The target is a PqqD family protein from Bacillota. Its site combines an exposed strand, which a binder can pair with, and neighbouring helices and loops bearing both hydrophobic and charged side chains.

Target sequence: MNKKDNNLLEFIPYKNLSYISDREEDNNRITIIIKRNSKIDKIILKIFRKAHKELYVHLDEIGSFIWRNIDGKKTVLNLCEVFMREHNVEQSEAINRTVYFLKILKNNKFIKFTVNR

Starting minibinder, 94 residues: EVEFNFLLVYFFYPQSDSDETEEERRKKAEKLAKKAKKEAKKSKNKGKIYFFPLGGAFYLVYYYKMENFVFVIVVAADGKNGNLHVYIYFLPLD

Predicted structure:
């Protein structure tokens, strides 16, 4: 396990609700919806002629499970532990799946990280 | 490493115009997908990207194989509505 992944395990993810909203679908899955942000919209319009109407991100069962457990209190390690118990997978696999998903979410600005002191 | 960023697709996908033909929208979507694929290569993304044009719309598939599962992101553009749909899947390896 490299140092960068170990450091991430102590971080606390939280949803970037100023940028996105979410809703639960009938099939027990989450859809993330990107809000139009006036500052970001102005930058987009300046660089591009047109903007898209809506962007919907549909999570499958596993992604929805992890997303629901992001509460601004659980560390990344806590999320991995919850995932291990629910899906009966070993720790290394739970860490790999959860960390990769969280990095995707962060890169797309759906979550941010903070540290617990 | 930089993970896949589908905001690039959002920025480069042009808003639909009622005057555009389906063929014109398809060509724009195809150019956008090619540009997004090129930018992903510059960022050294570990996944593979596939593009499927479908008359006025498209699908862009990001595929990343892990030891015990496959992480898949599908970006679907509806040429008529101008909405983008992104699907994120964790698929087991069998």
């Amino acid at each position: 396990m490299n140092k960068k992944d170990n450091n991430l395990l102590e971080f606390i993810p939280y949803k970037n609700l100023s940028y996105i909203s979410d809703r639960e679908e009938d099939n027990n899955r989450i859809t993330i919806i990107i809000k139009r942000n006036s500052k970001i919209d102005k930058i987009i319009l300046k660089i591009f002629r047109k903007a898209h109407k809506e962007l919907y991100v549909h999570l499958d069962e596993i992604g929805s499970f992890i997303w629901r457990n992001i509460d601004g209190k659980k560390t990344v390690l806590n999320l991995c532990e919850v995932f291990m118990r629910e899906h009966n997978v070993e720790q290394s696999e739970a860490i790999n799946r959860t960390v990769y998903f969280l990095k995707i979410l962060k890169n797309n600005k759906f979550i941010k990280f903070t540290v617990n002191r | 490493e930089v993970e896949f960023n589908f905001l690039l697709v959002y920025f480069f996908y042009p808003q639909s115009d009622s005057d555009e033909t389906e063929e014109e929208r398809r060509k724009k979507a195809e150019k956008l997908a090619k540009k997004a694929k090129k930018e992903a290569k510059k960022s050294k993304n570990k996944g593979k990207i596939y593009f499927f044009p479908l008359g006025g719309a498209f699908y862009l598939v990001y595929y990343y194989k892990m030891e015990n599962f496959v992480f898949v992101i599908v970006v679907a553009a509806d040429g008529k509505n101008g909405n983008l749909h992104v699907y994120i899947y964790f698929l087991p390896l069998d």

All structures and binding outcomes here are computed predictions rather than measurements. Each candidate makes replacements in the reference, the best design so far, and these carry forward only when it becomes the new reference.

F11W/F12M changes two residues in the binder's first helix: Phe11 rests on target Ile44 and Phe48, and Phe12 on Phe48. Put simply, this binder is predicted to stick about as before. Trp11 meets target Ile40 and Ile44, while Met12 has no lasting partner, suggesting the Phe48 contacts are dispensable.

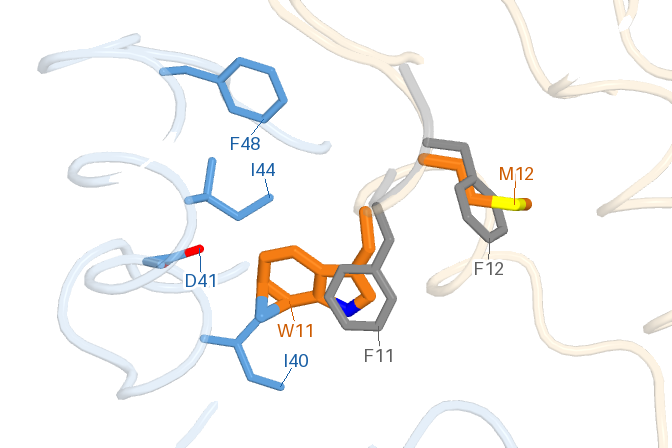
F11W/F12M near target Ile40, Ile44 and Phe48, with old side chains gray, new ones orange and target residues blue. These views use one predicted model apiece and draw its polar contacts as dashes; some don't hold up in repeat predictions, and the text doesn't count them.

F71M/Y87F alters the third and fourth strands, where Phe71 touches target Tyr100, Phe101 and Ile104, and Tyr87 touches target His58. Provided both replacements are present, the predicted hold tightens greatly, and this becomes the reference. Met71 keeps target Tyr100 and Ile104, and Phe87 keeps His58. Flexible methionine may fit the target helix better, though neither replacement is tested alone.

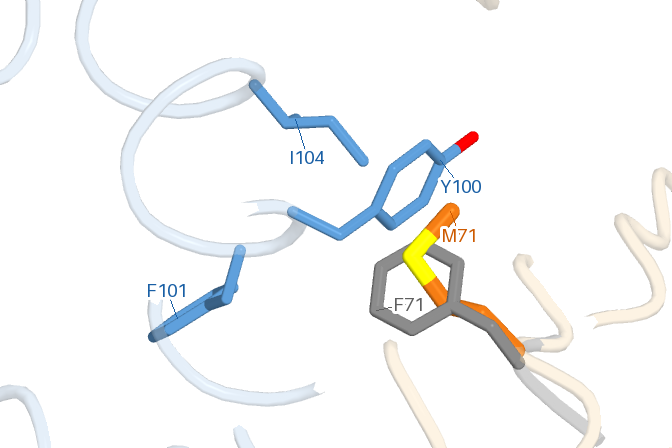
F71M beside target Tyr100, Phe101 and Ile104.

F4L/Y64A replaces loop residue Phe4, which grazes target Asn108, and second-strand Tyr64, which leans on target Tyr100. With these in place, the modelled binder appears to match the reference. Leu4 still grazes its partner and Ala64 nearly loses touch, so that ring contact seems inessential.

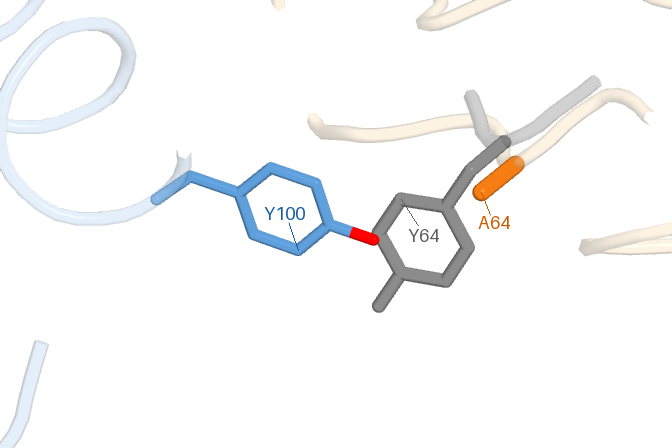
Y64A beside target Tyr100.

F11L/F69I changes Phe11, now against target Arg36 and Ile44, and third-strand Phe69, against target Asn96 and Arg97. Under this pair, predicted affinity holds steady. Leu11 only brushes target Arg36, while Ile69 retains Arg97, which apparently needs no aromatic partner.

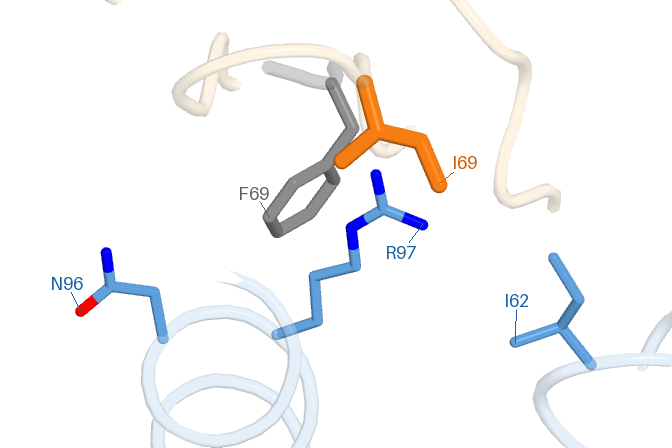
F69I near target Ile62, Asn96 and Arg97.

Y10H/Y64F swaps Tyr64, on target Tyr100, and first-helix Tyr10, which sits among target Arg36, His52, Glu54 and Leu55 and hydrogen-bonds to the Lys53 backbone. The predicted interface is far worse than the reference's. His10 bonds to target Arg36 and His52 but loses Lys53 and Glu54, and Phe64 scarcely reaches Tyr100. Since alanine is tolerated at 64, the smaller, more polar histidine is the likelier cause.

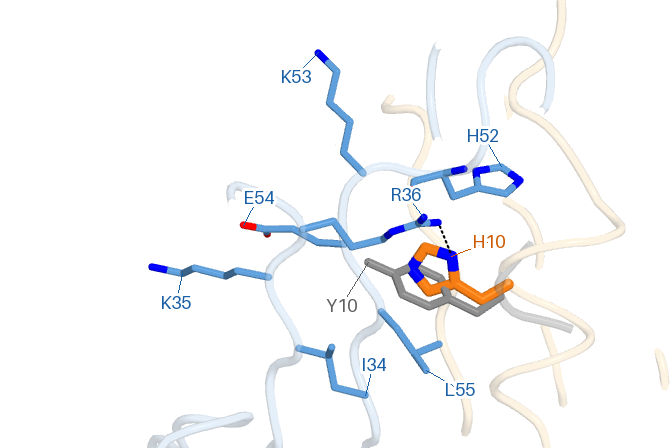
Y10H among target Arg36, His52, Glu54 and Leu55.

H85F/F87Y lies on the fourth strand, where His85 touches target Tyr56 and hydrogen-bonds to His58, the partner of binder Phe87. The computed consequence is that binding holds. Phe85 gives up the hydrogen bond, but both rings keep their packing. Tolerance of tyrosine at 87 hints that Met71 matters more to the earlier gain.

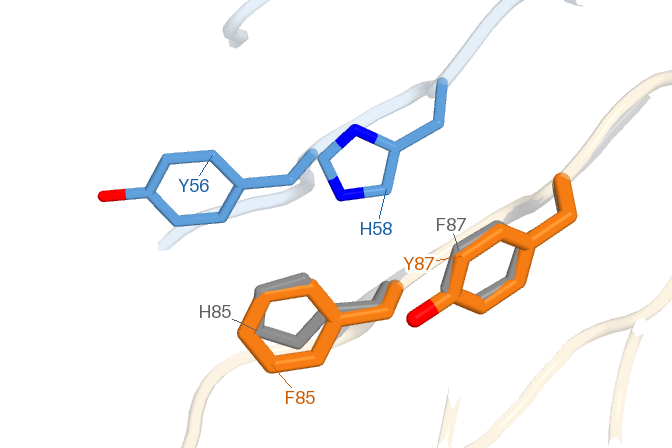
H85F/F87Y beside target Tyr56 and His58.

R26Q/Y89H replaces second-helix Arg26, close to the like charge of target Arg29, and fourth-strand Tyr89, which skims target Asp60. Put simply, this binder is predicted to stick far less tightly. Gln26 has no steady contact, His89 still skims its partner, and binder Met71 leaves target Ile104. Relieving repulsion should help, so the local contacts do not explain the loss.

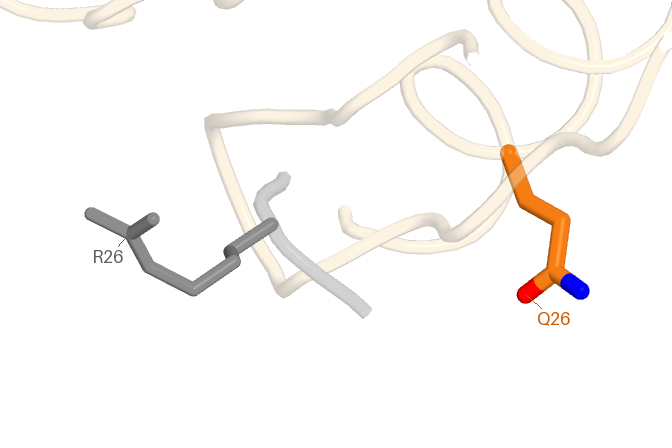
R26Q, with the old binder overlaid on the new pose and no target residue close enough to draw.

Y10I/V86E changes Tyr10, in its niche by target His52 and Leu55, and fourth-strand Val86, which covers target Val57 and pairs with the backbone of Tyr56 and His58. Provided both are present, the hold is expected to loosen greatly. No reliable bound arrangement emerges. Burying a charge and losing a ring are both plausible causes.

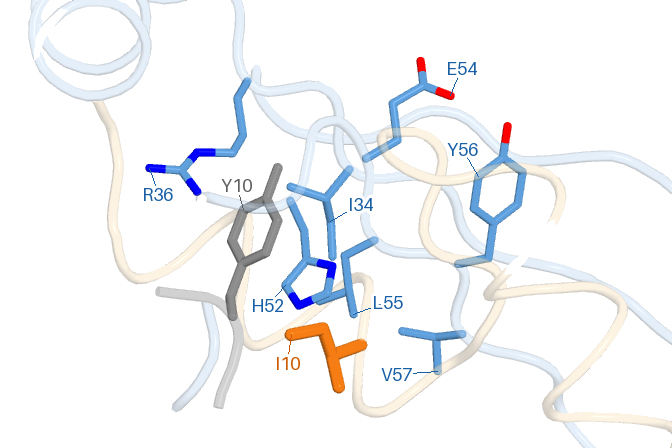
Y10I overlaid on the earlier pose, near target Arg36, His52 and Leu55.

F6Q/L84V replaces first-helix Phe6, nestled against target Leu55, Val57, Asn108 and Phe110, and fourth-strand Leu84, against target His52 and Leu55. With these in place, the modelled binder falls far short of the reference. The pose shifts, Gln6 finds no stable partner, and Val84 keeps its strand pairing but loses target His52. Reduced hydrophobic packing is the probable cost.

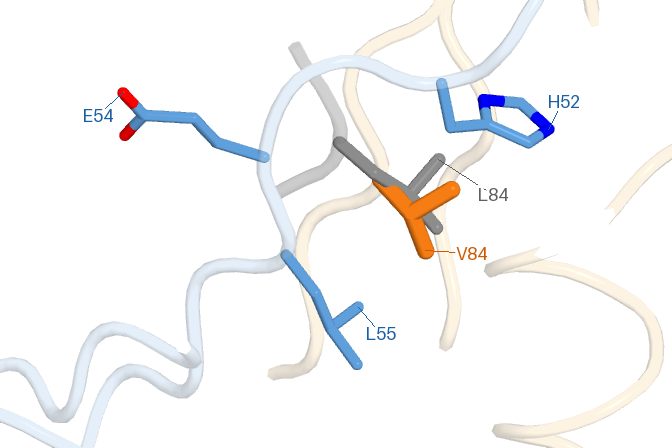
L84V beside target His52, Glu54 and Leu55.

E3M/I88R changes loop residue Glu3, hydrogen-bonded to target Asn107, and fourth-strand Ile88, which contacts target Val57 and Leu59 and pairs with His58 and Asp60. Under these replacements, predicted affinity goes down. The binder moves, with Met3 against target Lys103, Ile104 and Asn107. Arg88 reaches target Arg97 but abandons Val57, His58 and Leu59, probably because its charge suits that hydrophobic spot poorly.

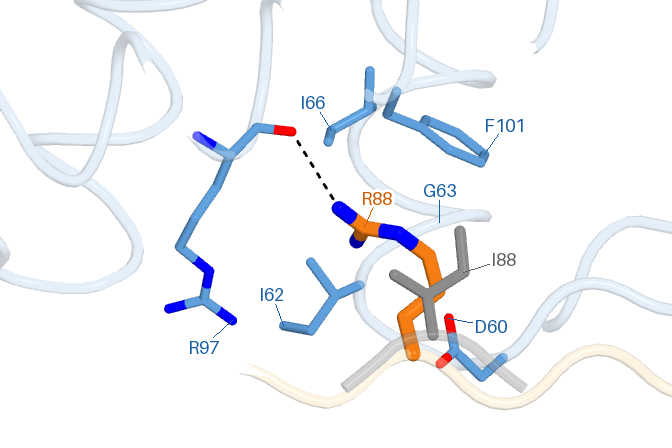
I88R near target Asp60, Arg97 and Phe101, with the old binder overlaid on the new pose.

Y10F/Y64H revisits Tyr10, bonded to the target Lys53 backbone, and Tyr64, on target Tyr100. The computed interface is likely on a par with the reference's. Phe10 loses the bond but fills the same niche, and His64 keeps its partner. The ring at 10 seems to matter more than its hydroxyl.

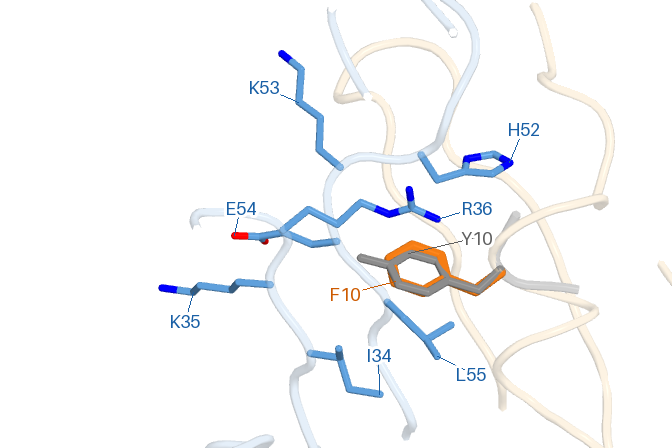
Y10F among target Arg36, His52, Lys53 and Leu55.

E67D/M71E alters loop residue Glu67, just touching target Asn96, and Met71, on target Tyr100 and Ile104. The predicted consequence is that binding worsens. In a shifted pose, Asp67 has no lasting contact and Glu71 loses target Ile104, plausibly because a carboxylate is a poor neighbour for isoleucine.

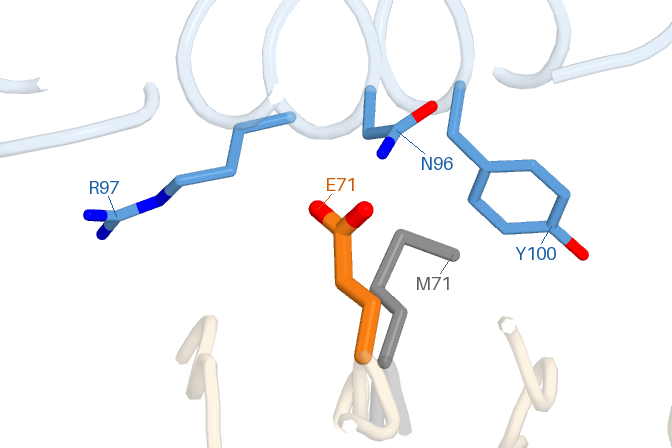
M71E near target Asn96, Arg97 and Tyr100, with the old binder overlaid on the new pose.

Y64L/F90M replaces Tyr64, on target Tyr100, and fourth-strand Phe90, which lies against target Ile62, Gly63 and Phe101. Put simply, the binder is expected to stick less tightly. Leu64 keeps its partner, but Met90 loses target Gly63 and the pose moves. A broad ring may fill this patch better.

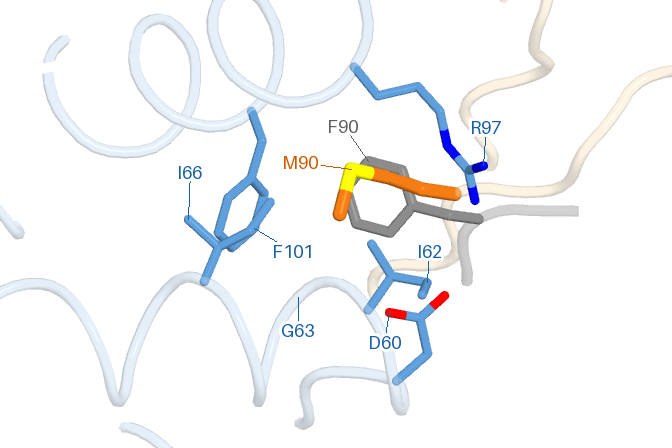
F90M near target Ile62, Gly63, Arg97 and Phe101.

Y10F/F69V changes Tyr10, among target Arg36, His52 and Leu55, and Phe69, on target Asn96 and Arg97. Provided both are present, the predicted hold tightens, making this the reference. Phe10 adds target Ile34 and bonds through its backbone to Arg36, while Val69 and binder Met66 both touch target Arg97. Y10F brings no gain alongside Y64H, so the smaller valine or the combination may be responsible.

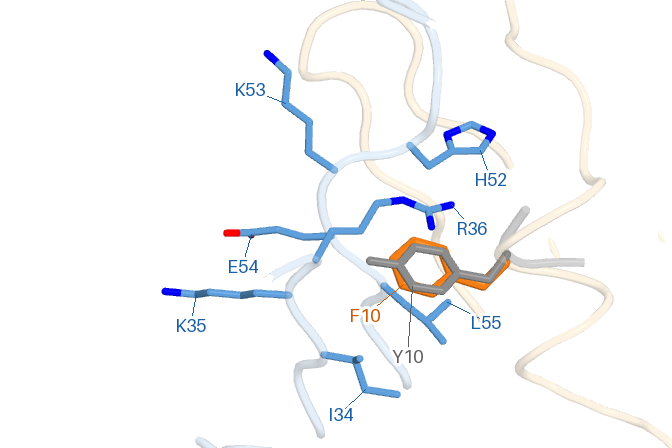
Y10F among target Ile34, Arg36, His52 and Leu55.

F6I/E67K replaces Phe6, surrounded by target Leu55, Val57, Ile104, Asn108 and Phe110, and Glu67, which brushes target Ser92, Glu93 and Asn96. With these in place, the modelled binder greatly underperforms the reference. Ile6 retains only target Leu55 and Asn108, and Lys67 forms a salt bridge with target Glu90. The lost packing probably hurts, though the lysine may too.

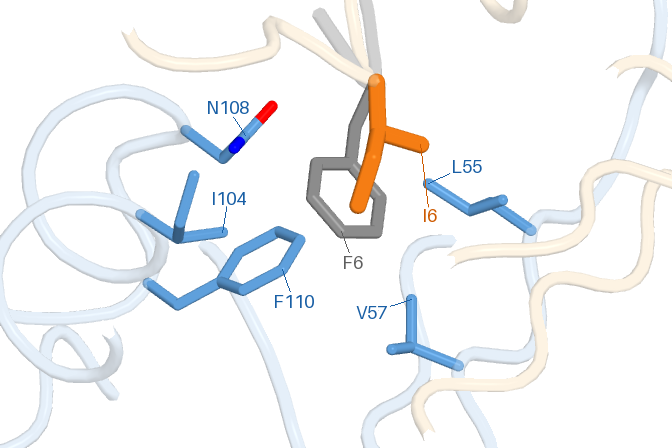
F6I near target Leu55, Val57, Ile104, Asn108 and Phe110.

F11L/E67K changes Phe11, on target Ile44, together with the same lightly engaged Glu67. Under this pair, predicted affinity drops sharply. Leu11 bonds through its backbone to target Arg36, Lys67 again bridges to target Glu90, and binder Phe10 loses packing with target Arg36, His52 and Lys53. F11L is tolerated in an earlier background, so suspicion falls on the lysine, although it is never isolated.

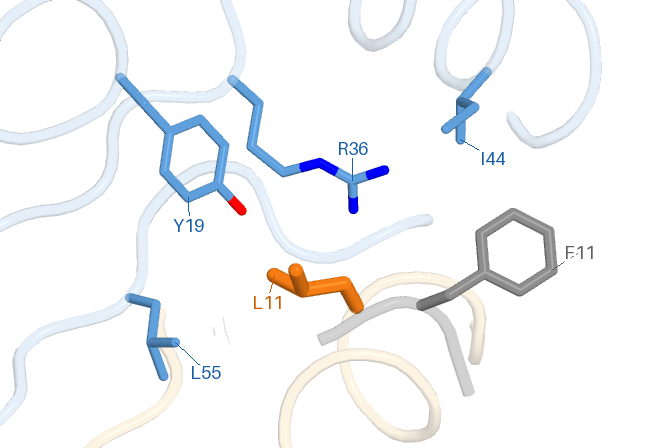
F11L near target Tyr19, Arg36, Ile44 and Leu55.

L7S/F90D replaces first-helix Leu7, which grazes target Tyr19 and Asn108, and Phe90, on target Ile62, Gly63 and Phe101. The predicted interface is worse than the reference's. Ser7 stays peripheral, while Asp90 trades the ring's packing and a backbone bond to target Asp60 for a salt bridge with Arg97, apparently a poor exchange.

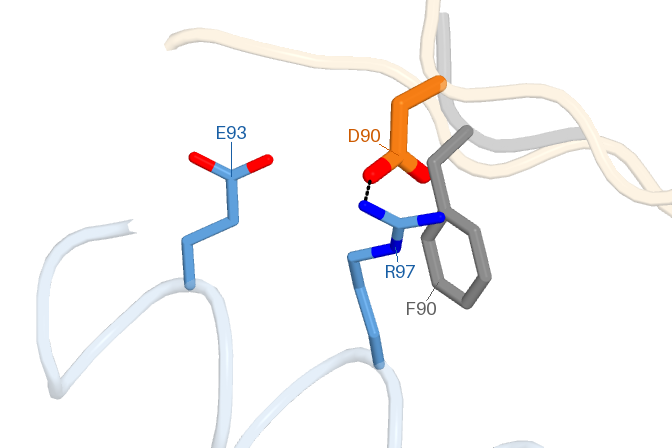
F90D near target Glu93 and Arg97, with the old binder overlaid on the new pose.

The best design carries Y10F/F69V/F71M/Y87F. It is predicted to bind far better than the start, with a confidently modelled interface.

Final sequence: EVEFNFLLVFFFYPQSDSDETEEERRKKAEKLAKKAKKEAKKSKNKGKIYFFPLGGAFYLVYYYKMENVVMVIVVAADGKNGNLHVFIYFLPLD

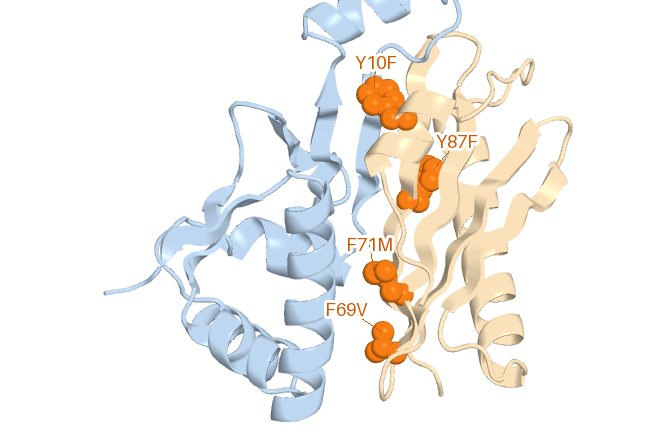
The final complex, with the target pale blue, the binder pale orange and side chains that differ from the start as orange spheres.

The predictions favor a binder whose fourth strand pairs with the target backbone from Lys53 to Asp60, with hydrophobic binder Leu84, Val86 and Ile88 covering target Leu55, Val57 and Leu59. They also favor large aromatic rings at three binder positions: 6 by target Val57 and Phe110, 10 between target Arg36 and His52, and 90 on target Ile62, Gly63 and Phe101. Along the target helix, the preferred combination puts methionine at binder position 71, against Tyr100 and Ile104, and valine at 69, against Arg97. Binder positions 4, 12, 64, 85 and 87 appear more forgiving.

Because the replacements come in pairs, the warnings are inferences. The predictions disfavor charges at binder positions 71, 86, 88 and 90, smaller or more polar side chains at 6 and 10, and probably lysine at 67. None of the new salt bridges comes with better predicted binding, so preserving hydrophobic packing and strand pairing comes first.